An aspartate on the first helix of small ribosomal subunit protein uS8, from Candidatus Levybacteria bacterium, is the hub of this binding site. A 63-residue minibinder hydrogen-bonds to it with both side chain and backbone. All structures and binding outcomes here are computed predictions, not measurements.

The target: MNYLVADFIVRVKNAYLARRQSVVLPFSTLTLAIGKVLVKEGMLASIKEDMTDNKKILHAELRYVRRRPALTQVRVISKPSLRVYVDFREVVTKYRDAVLSVVSTSQGIMSGKEAAKKKVGGELLFSVW

The starting binder: SEEEWEIFYQYYQVITGEPEEEALKKFEKADTEEKRKKLIRKLKKKLPKAPYFNEVYEKYMNQ

This is the structural model for those sequences.
Amino acid sequence: MNYLVADFIVRVKNAYLARRQSVVLPFSTLTLAIGKVLVKEGMLASIKEDMTDNKKILHAELRYVRRRPALTQVRVISKPSLRVYVDFREVVTKYRDAVLSVVSTSQGIMSGKEAAKKKVGGELLFSVW
Amino acid sequence: SEEEWEIFYQYYQVITGEPEEEALKKFEKADTEEKRKKLIRKLKKKLPKAPYFNEVYEKYMNQ
């Protein structure tokens, strides 16, 4: 079983460290959904599905605020070796120091704040501080 | 290559969440290929079935 969350995060972080304007990533519905949450929260400028050599890809534009990367410290929380599930109250109490938590719920991939608003729990994928 | 070493460092930070200073010291201590490969094998155990990591891992280990 492939674990795409760590790969996605590291490829984006490496692009930021290299001061790139964009990064091309393999397409998946999971990573597209994660990318859309990051755009909404200001940690990417945009993310688009595209085609290269008849293969779906993701094109993510990076965002710099006053020349600083918009995505900083990230930690993957749930891993294939140890899955981490939270209810909607836990994400806003246990991880309140995080700038963003990203949760996979039955209603889709969303921020911890949105999950709390919708009163849904799920798998805590990663957090940003 | 040093590029691949940097990628391994990023995976380590993201997965473990160790303070940057401690993580840097651990990676700086790996100053021989033998020590580097030992550290990378430990990291692989924490990342089962990550396709990009495995691609970088195979490239590094086959050098």

That aspartate is the target's Asp7. It bonds to Tyr11 on the binder's first helix and to the backbone of Tyr52 and Phe53 on the fourth. Each mutant is made from the parent sequence, meaning the best design so far.

If the binder is edited by swapping tyrosine 11 to serine and valine 14 to aspartate, it is predicted to bind far less strongly. Tyr11 rests against the target's Ala6, Asp7 and Val10, and Val14 against its Ile9, Val10 and Val76. The mutant cannot be placed reliably. Losing a ring and putting charge on a greasy patch could each be responsible.

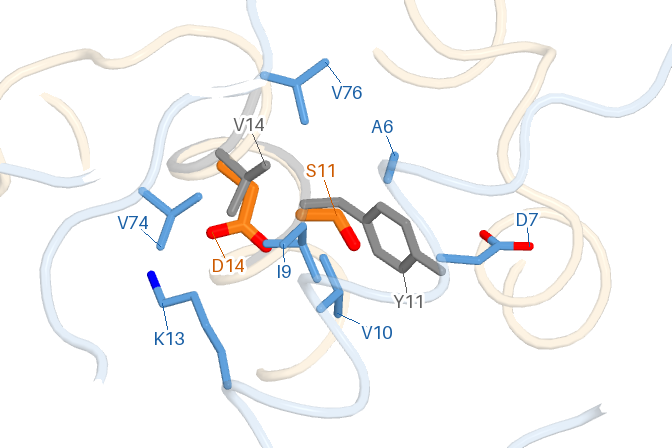
Tyrosine 11 to serine and valine 14 to aspartate, overlaid on the parent pose, with old side chains gray, new ones orange and target residues, including Asp7, Val10 and Val76, blue. These views use one predicted model apiece and draw its polar contacts as dashes; the text follows the consensus of the predictions, so the two can differ.

The mutant with glutamine 10 to tyrosine and glycine 17 to glutamate is likely to bind far less avidly than the parent sequence. Gln10, on the first helix, hydrogen-bonds to the target's Lys13 and leans on its Leu17, while Gly17, in a loop, grazes target Arg75. No dependable complex emerges, and the two swaps cannot be separated.

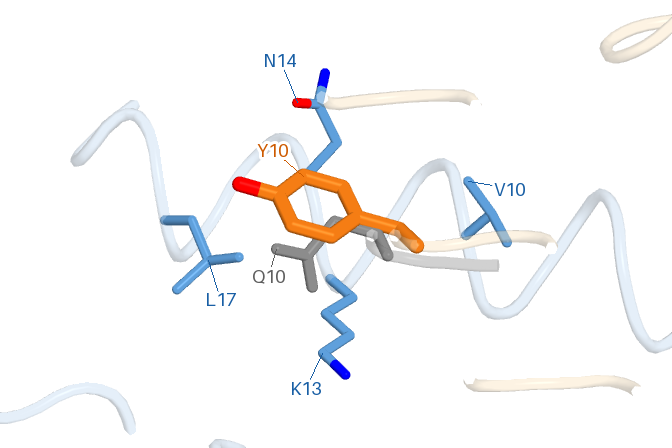
Glutamine 10 to tyrosine, near target Lys13 and Leu17.

The tyrosine 11 to lysine mutant binds far worse in the prediction, with no settled position. Lysine might seem a natural partner for the target's Asp7, but a flexible, charged chain probably cannot replace the ring that covers target Ala6 and Val10.

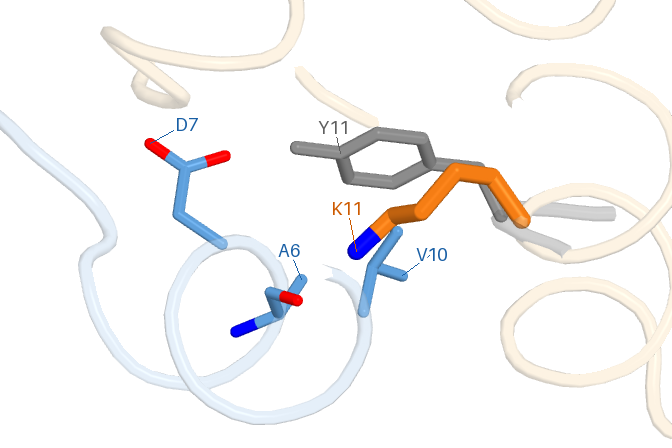
Tyrosine 11 to lysine, overlaid beside target Ala6, Asp7 and Val10.

Computed for alanine 50 to asparagine: much weaker binding. This loop alanine only brushes the target's Tyr3 and Asp7. A larger polar group may crowd the approach to Asp7, though the mutant's placement is too uncertain to show it.

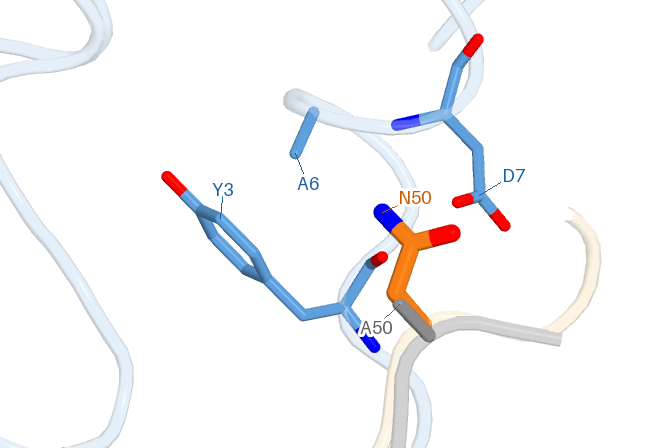
Alanine 50 to asparagine, overlaid beside target Tyr3, Ala6 and Asp7.

Given tyrosine 52 to isoleucine, the mutant is expected to fall far short of the parent sequence. Tyr52 lies against the target's Asp7 and Arg11, and without it the binder finds no clear seat. Aromatic rings pair well with arginine's flat end, which a branched aliphatic group presumably cannot imitate.

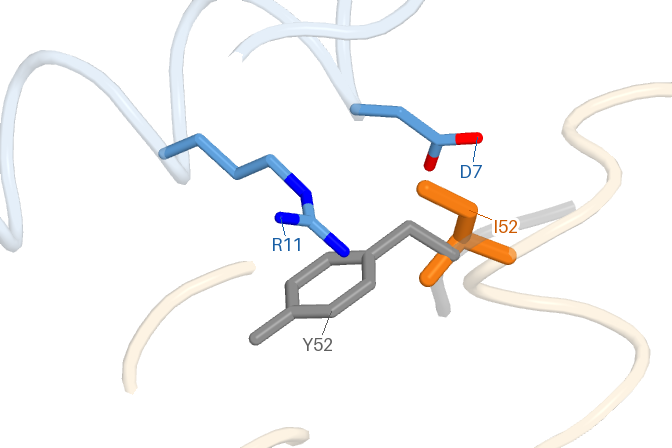
Tyrosine 52 to isoleucine, with target Asp7 and Arg11.

Swap isoleucine 15 to threonine and phenylalanine 53 to tyrosine, and the binder is predicted to hold far less strongly. Ile15, on the first helix, nestles against the target's Val76 and Lys79, while Phe53 offers its backbone to Asp7. Both swaps add polarity, and either might explain the loss of a well-defined complex.

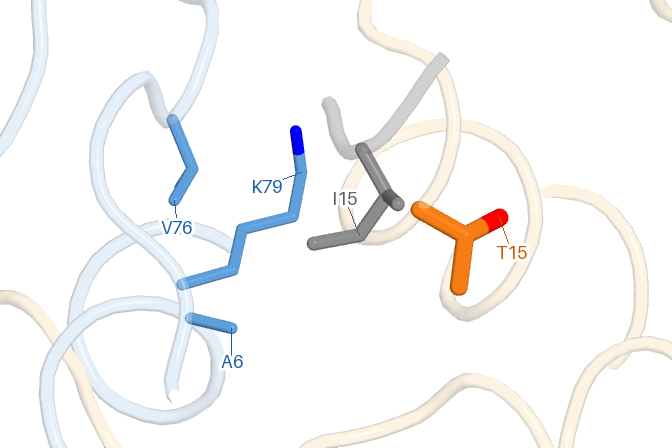
Isoleucine 15 to threonine, overlaid beside target Val76 and Lys79.

The tyrosine 52 to glutamate mutant is likely to bind much less avidly than the parent sequence, and its position is unresolved. Glutamate could in principle pair with the target's Arg11, but it gives up the ring and may be repelled by the neighboring Asp7.

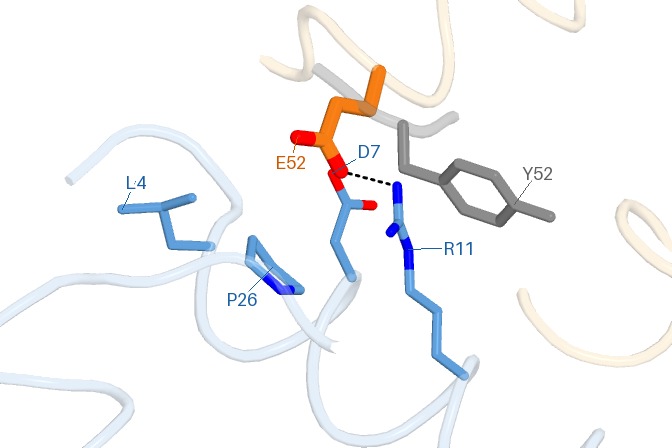
Tyrosine 52 to glutamate, among target Leu4, Asp7, Arg11 and Pro26.

The mutant combining tyrosine 11 to phenylalanine with glycine 17 to tryptophan binds far worse, as modelled. Phenylalanine keeps the ring but lacks the hydroxyl for bonding to target Asp7, and tryptophan adds bulk to the loop near target Arg75. With both changed and no trustworthy structure, the hydroxyl's own worth stays unknown.

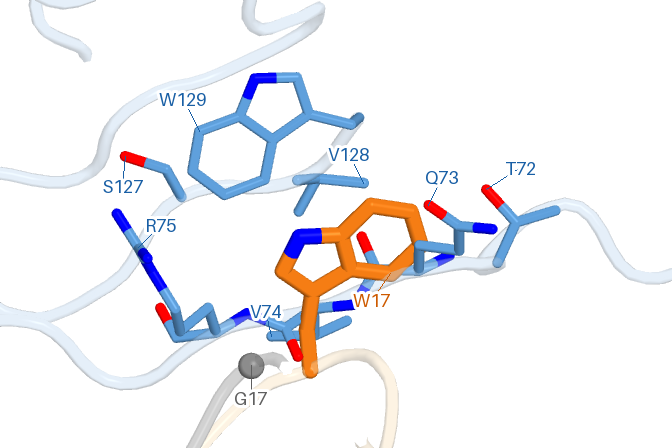
Glycine 17 to tryptophan, overlaid near target Val74, Arg75 and Trp129.

For isoleucine 7 to phenylalanine, the computation gives much weaker binding. Ile7, on the first helix, makes only glancing contact with the target's Val10 and Asn14. Such light contacts do not explain why the mutant loses its footing.

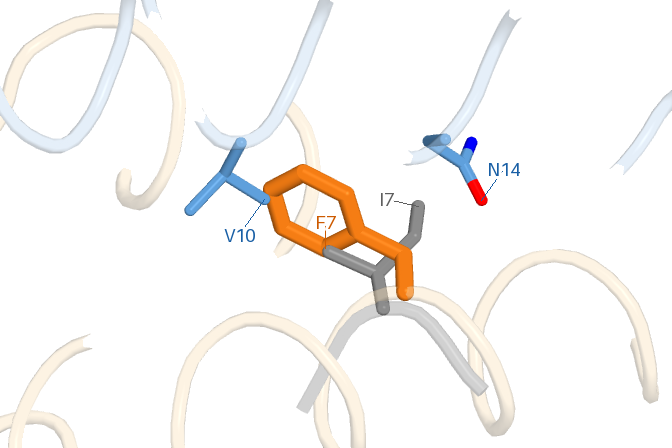
Isoleucine 7 to phenylalanine, with target Val10 and Asn14.

With lysine 49 to asparagine and tyrosine 52 to leucine, the binder is expected to fall well short of the parent sequence. Lys49, in the loop before the fourth helix, lies against the target's Met1 and bonds backbone to backbone with its Tyr3. The new contacts are unclear. Earlier swaps at position 52 make the missing ring a suspect, but this pair cannot prove it.

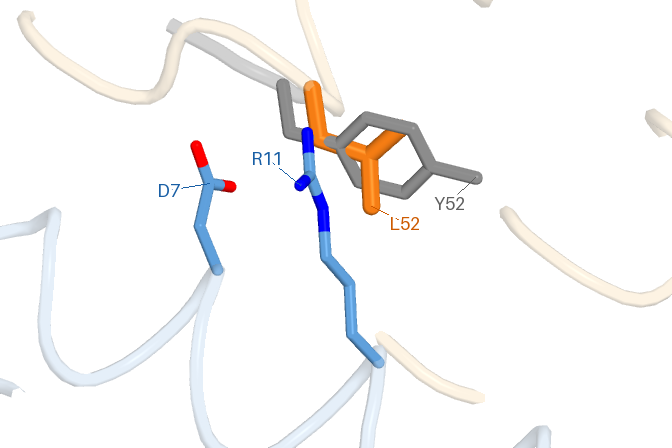
Tyrosine 52 to leucine, with target Asp7 and Arg11.

If the swaps are glutamine 13 to tyrosine and tyrosine 52 to tryptophan, predicted binding is far weaker. Gln13, on the first helix, skims the target's Lys13 and Val74. Position 52 stays aromatic, yet no convincing complex forms, perhaps because one or both new rings are too large.

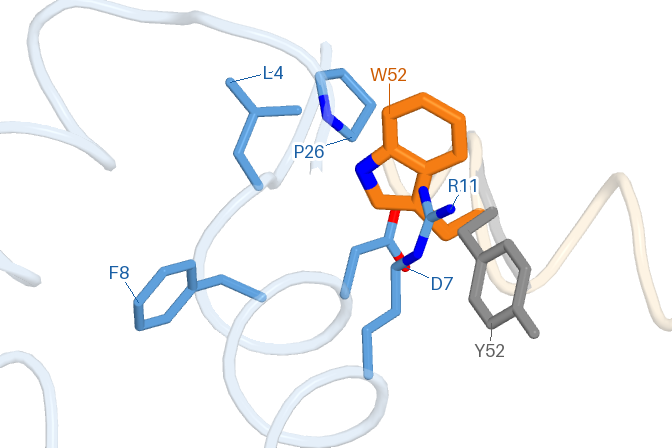
Tyrosine 52 to tryptophan, overlaid near target Asp7, Phe8 and Arg11.

The tyrosine 11 to aspartate mutant is likely to bind far less avidly than the parent sequence. Its placement is doubtful, but the chemistry suggests a reason: the ring over target Ala6 and Val10 is gone, and Asp7 faces a like charge instead of a hydrogen-bond donor.

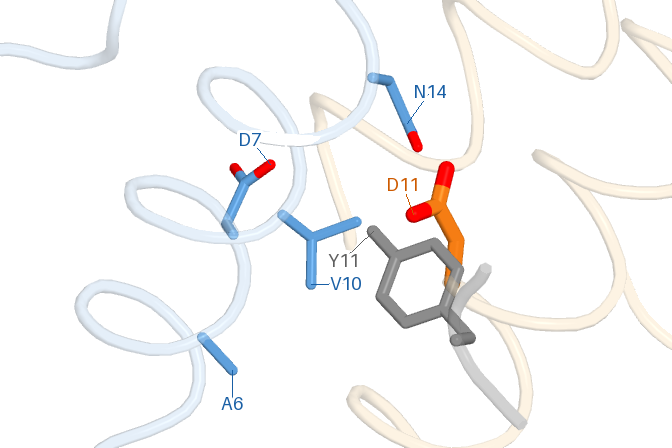
Tyrosine 11 to aspartate, with target Ala6, Asp7 and Val10.

The phenylalanine 53 to tyrosine mutant is predicted to bind far worse, so this swap is damaging even without threonine at position 15. Phe53's bond to target Asp7 uses backbone that tyrosine also has, so the contacts do not explain why the complex becomes ill-defined.

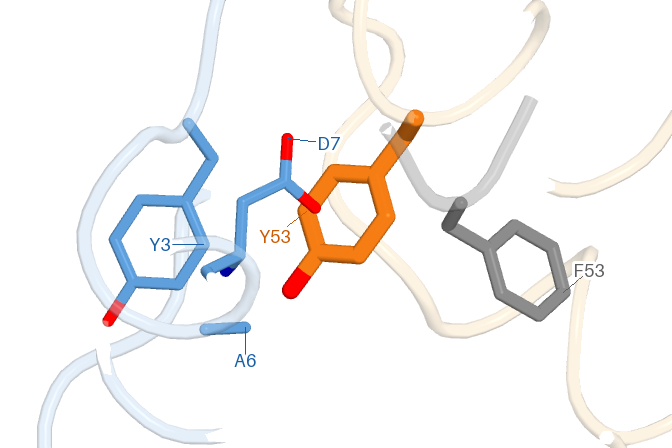
Phenylalanine 53 to tyrosine, overlaid beside target Tyr3, Ala6 and Asp7.

Computed for leucine 47 to glycine: much weaker binding, with no reliable arrangement on the target. Leu47 scarcely reaches the target's Ala6, so little direct contact is at stake. Glycine may instead loosen the loop that presents the binder's backbone to target Tyr3.

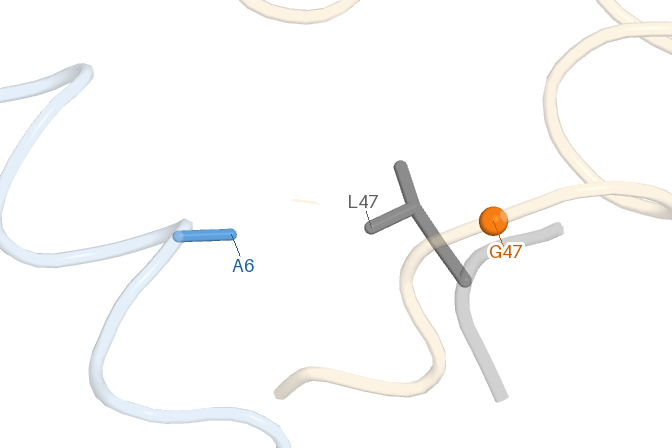
Leucine 47 to glycine, with target Ala6.

Given tyrosine 52 to proline, the mutant is expected to trail the parent sequence by a wide margin. Proline removes the ring beside target Arg11 and has no backbone NH to offer Asp7. Either loss could account for the binder's failure to settle.

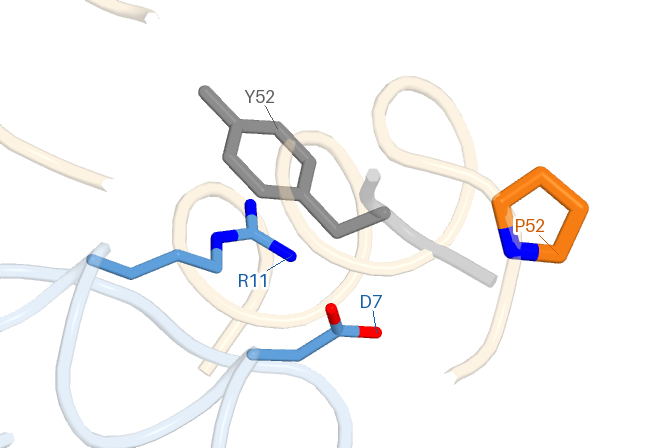
Tyrosine 52 to proline, overlaid beside target Asp7 and Arg11.

If the binder is edited by leucine 47 to isoleucine and lysine 49 to leucine, it is predicted to bind more strongly. The light touch of position 47 shifts from target Ala6 to Tyr3. Leu49 stays against target Met1, a reasonable partner for a hydrophobic chain, but loses the backbone bond to Tyr3. These contacts do not clearly explain the gain, and neither swap can take sole credit. Both enter the parent sequence.

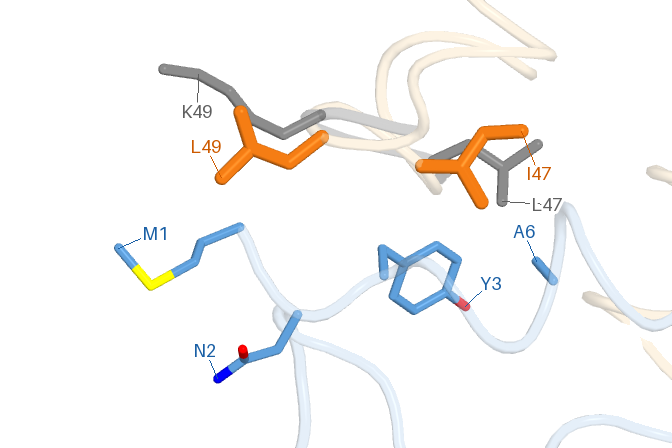
Leucine 47 to isoleucine and lysine 49 to leucine, with target Met1, Tyr3 and Ala6.

The mutant with threonine 16 to leucine and glycine 17 to tyrosine is likely to bind far less avidly than the new parent sequence. Both original residues sit where the first helix ends, just within reach of target Arg75. The mutant has no credible placement. This turn may need glycine's flexibility, though Gly17 is never swapped alone.

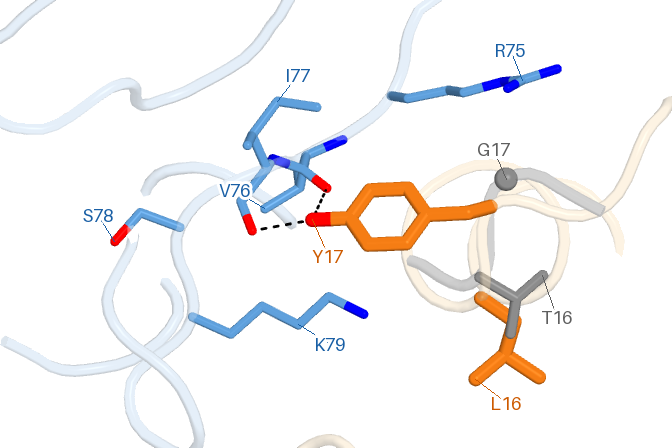
Threonine 16 to leucine and glycine 17 to tyrosine, along target Arg75 to Lys79.

The mutant with glutamine 10 to alanine and leucine 49 to asparagine binds worse in the prediction, so the parent sequence stands. Asn49 trades contact with target Met1 for a hydrogen bond to Asn2 and a backbone bond to Tyr3. Ala10 loses glutamine's bond to target Lys13 and its contact with Leu17, and now only grazes Val10. Those losses plausibly outweigh the loop's new bonds.

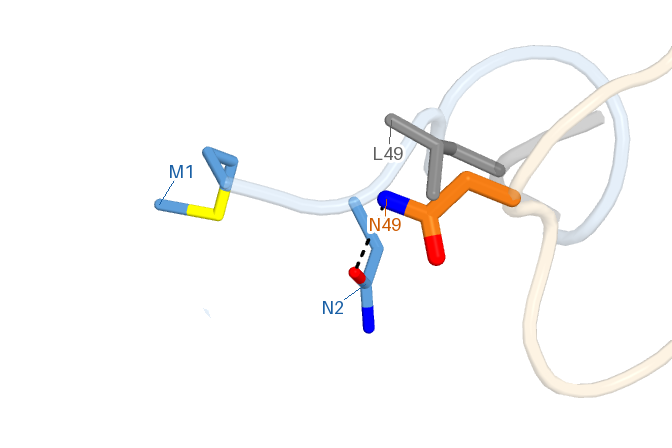
Leucine 49 to asparagine, with target Met1 and Asn2.

Computed for leucine 49 to asparagine alone: much tighter binding, and the swap is kept. Asn49 gives up the target's Met1 and restores the backbone bond to Tyr3, while the binder's Pro48 comes to rest on target Pro80. Lysine also made that bond, so asparagine's advantage may lie in how it shapes the loop. The previous mutant differs only by alanine at position 10, which isolates the value of Gln10.

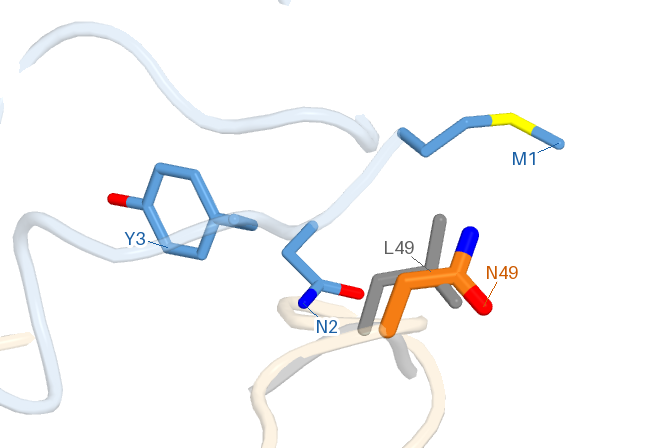
Leucine 49 to asparagine, with target Met1, Asn2 and Tyr3.

This is the best design overall. It carries leucine 47 to isoleucine and lysine 49 to asparagine, has a confidently modelled interface, and is predicted to bind far better than the start.

Its sequence: SEEEWEIFYQYYQVITGEPEEEALKKFEKADTEEKRKKLIRKLKKKIPNAPYFNEVYEKYMNQ

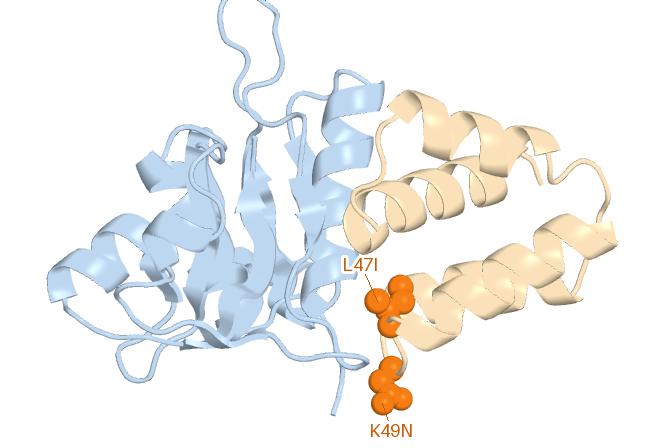
The final complex, with the target pale blue, the binder pale orange and the changed side chains, Ile47 and Asn49, as orange spheres.

The predictions favor a binder that surrounds the target's Asp7. That means tyrosine at position 11 for its ring and hydrogen bond, tyrosine at 52 against target Arg11, and phenylalanine at 53, with the backbone of the last two free to bond. Along the first helix, they favor glutamine at 10 to reach target Lys13, which Gln13 also bonds in the final design. Hydrophobic Val14 and Ile15 cover the area around target Val76, although neither is tested alone.

The predicted gains come from the loop. Isoleucine at 47 rests on target Tyr3, asparagine at 49 pairs with that residue's backbone, Pro48 meets target Pro80, and the backbone of nearby Lys46 bonds to target Ser81. The predictions argue against charge at 11, non-aromatic residues at 52, a hydroxyl at 53, alanine at 10 and glycine at 47. They also warn against added bulk at 7 and 50, where light contact with the target is no guarantee of spare room.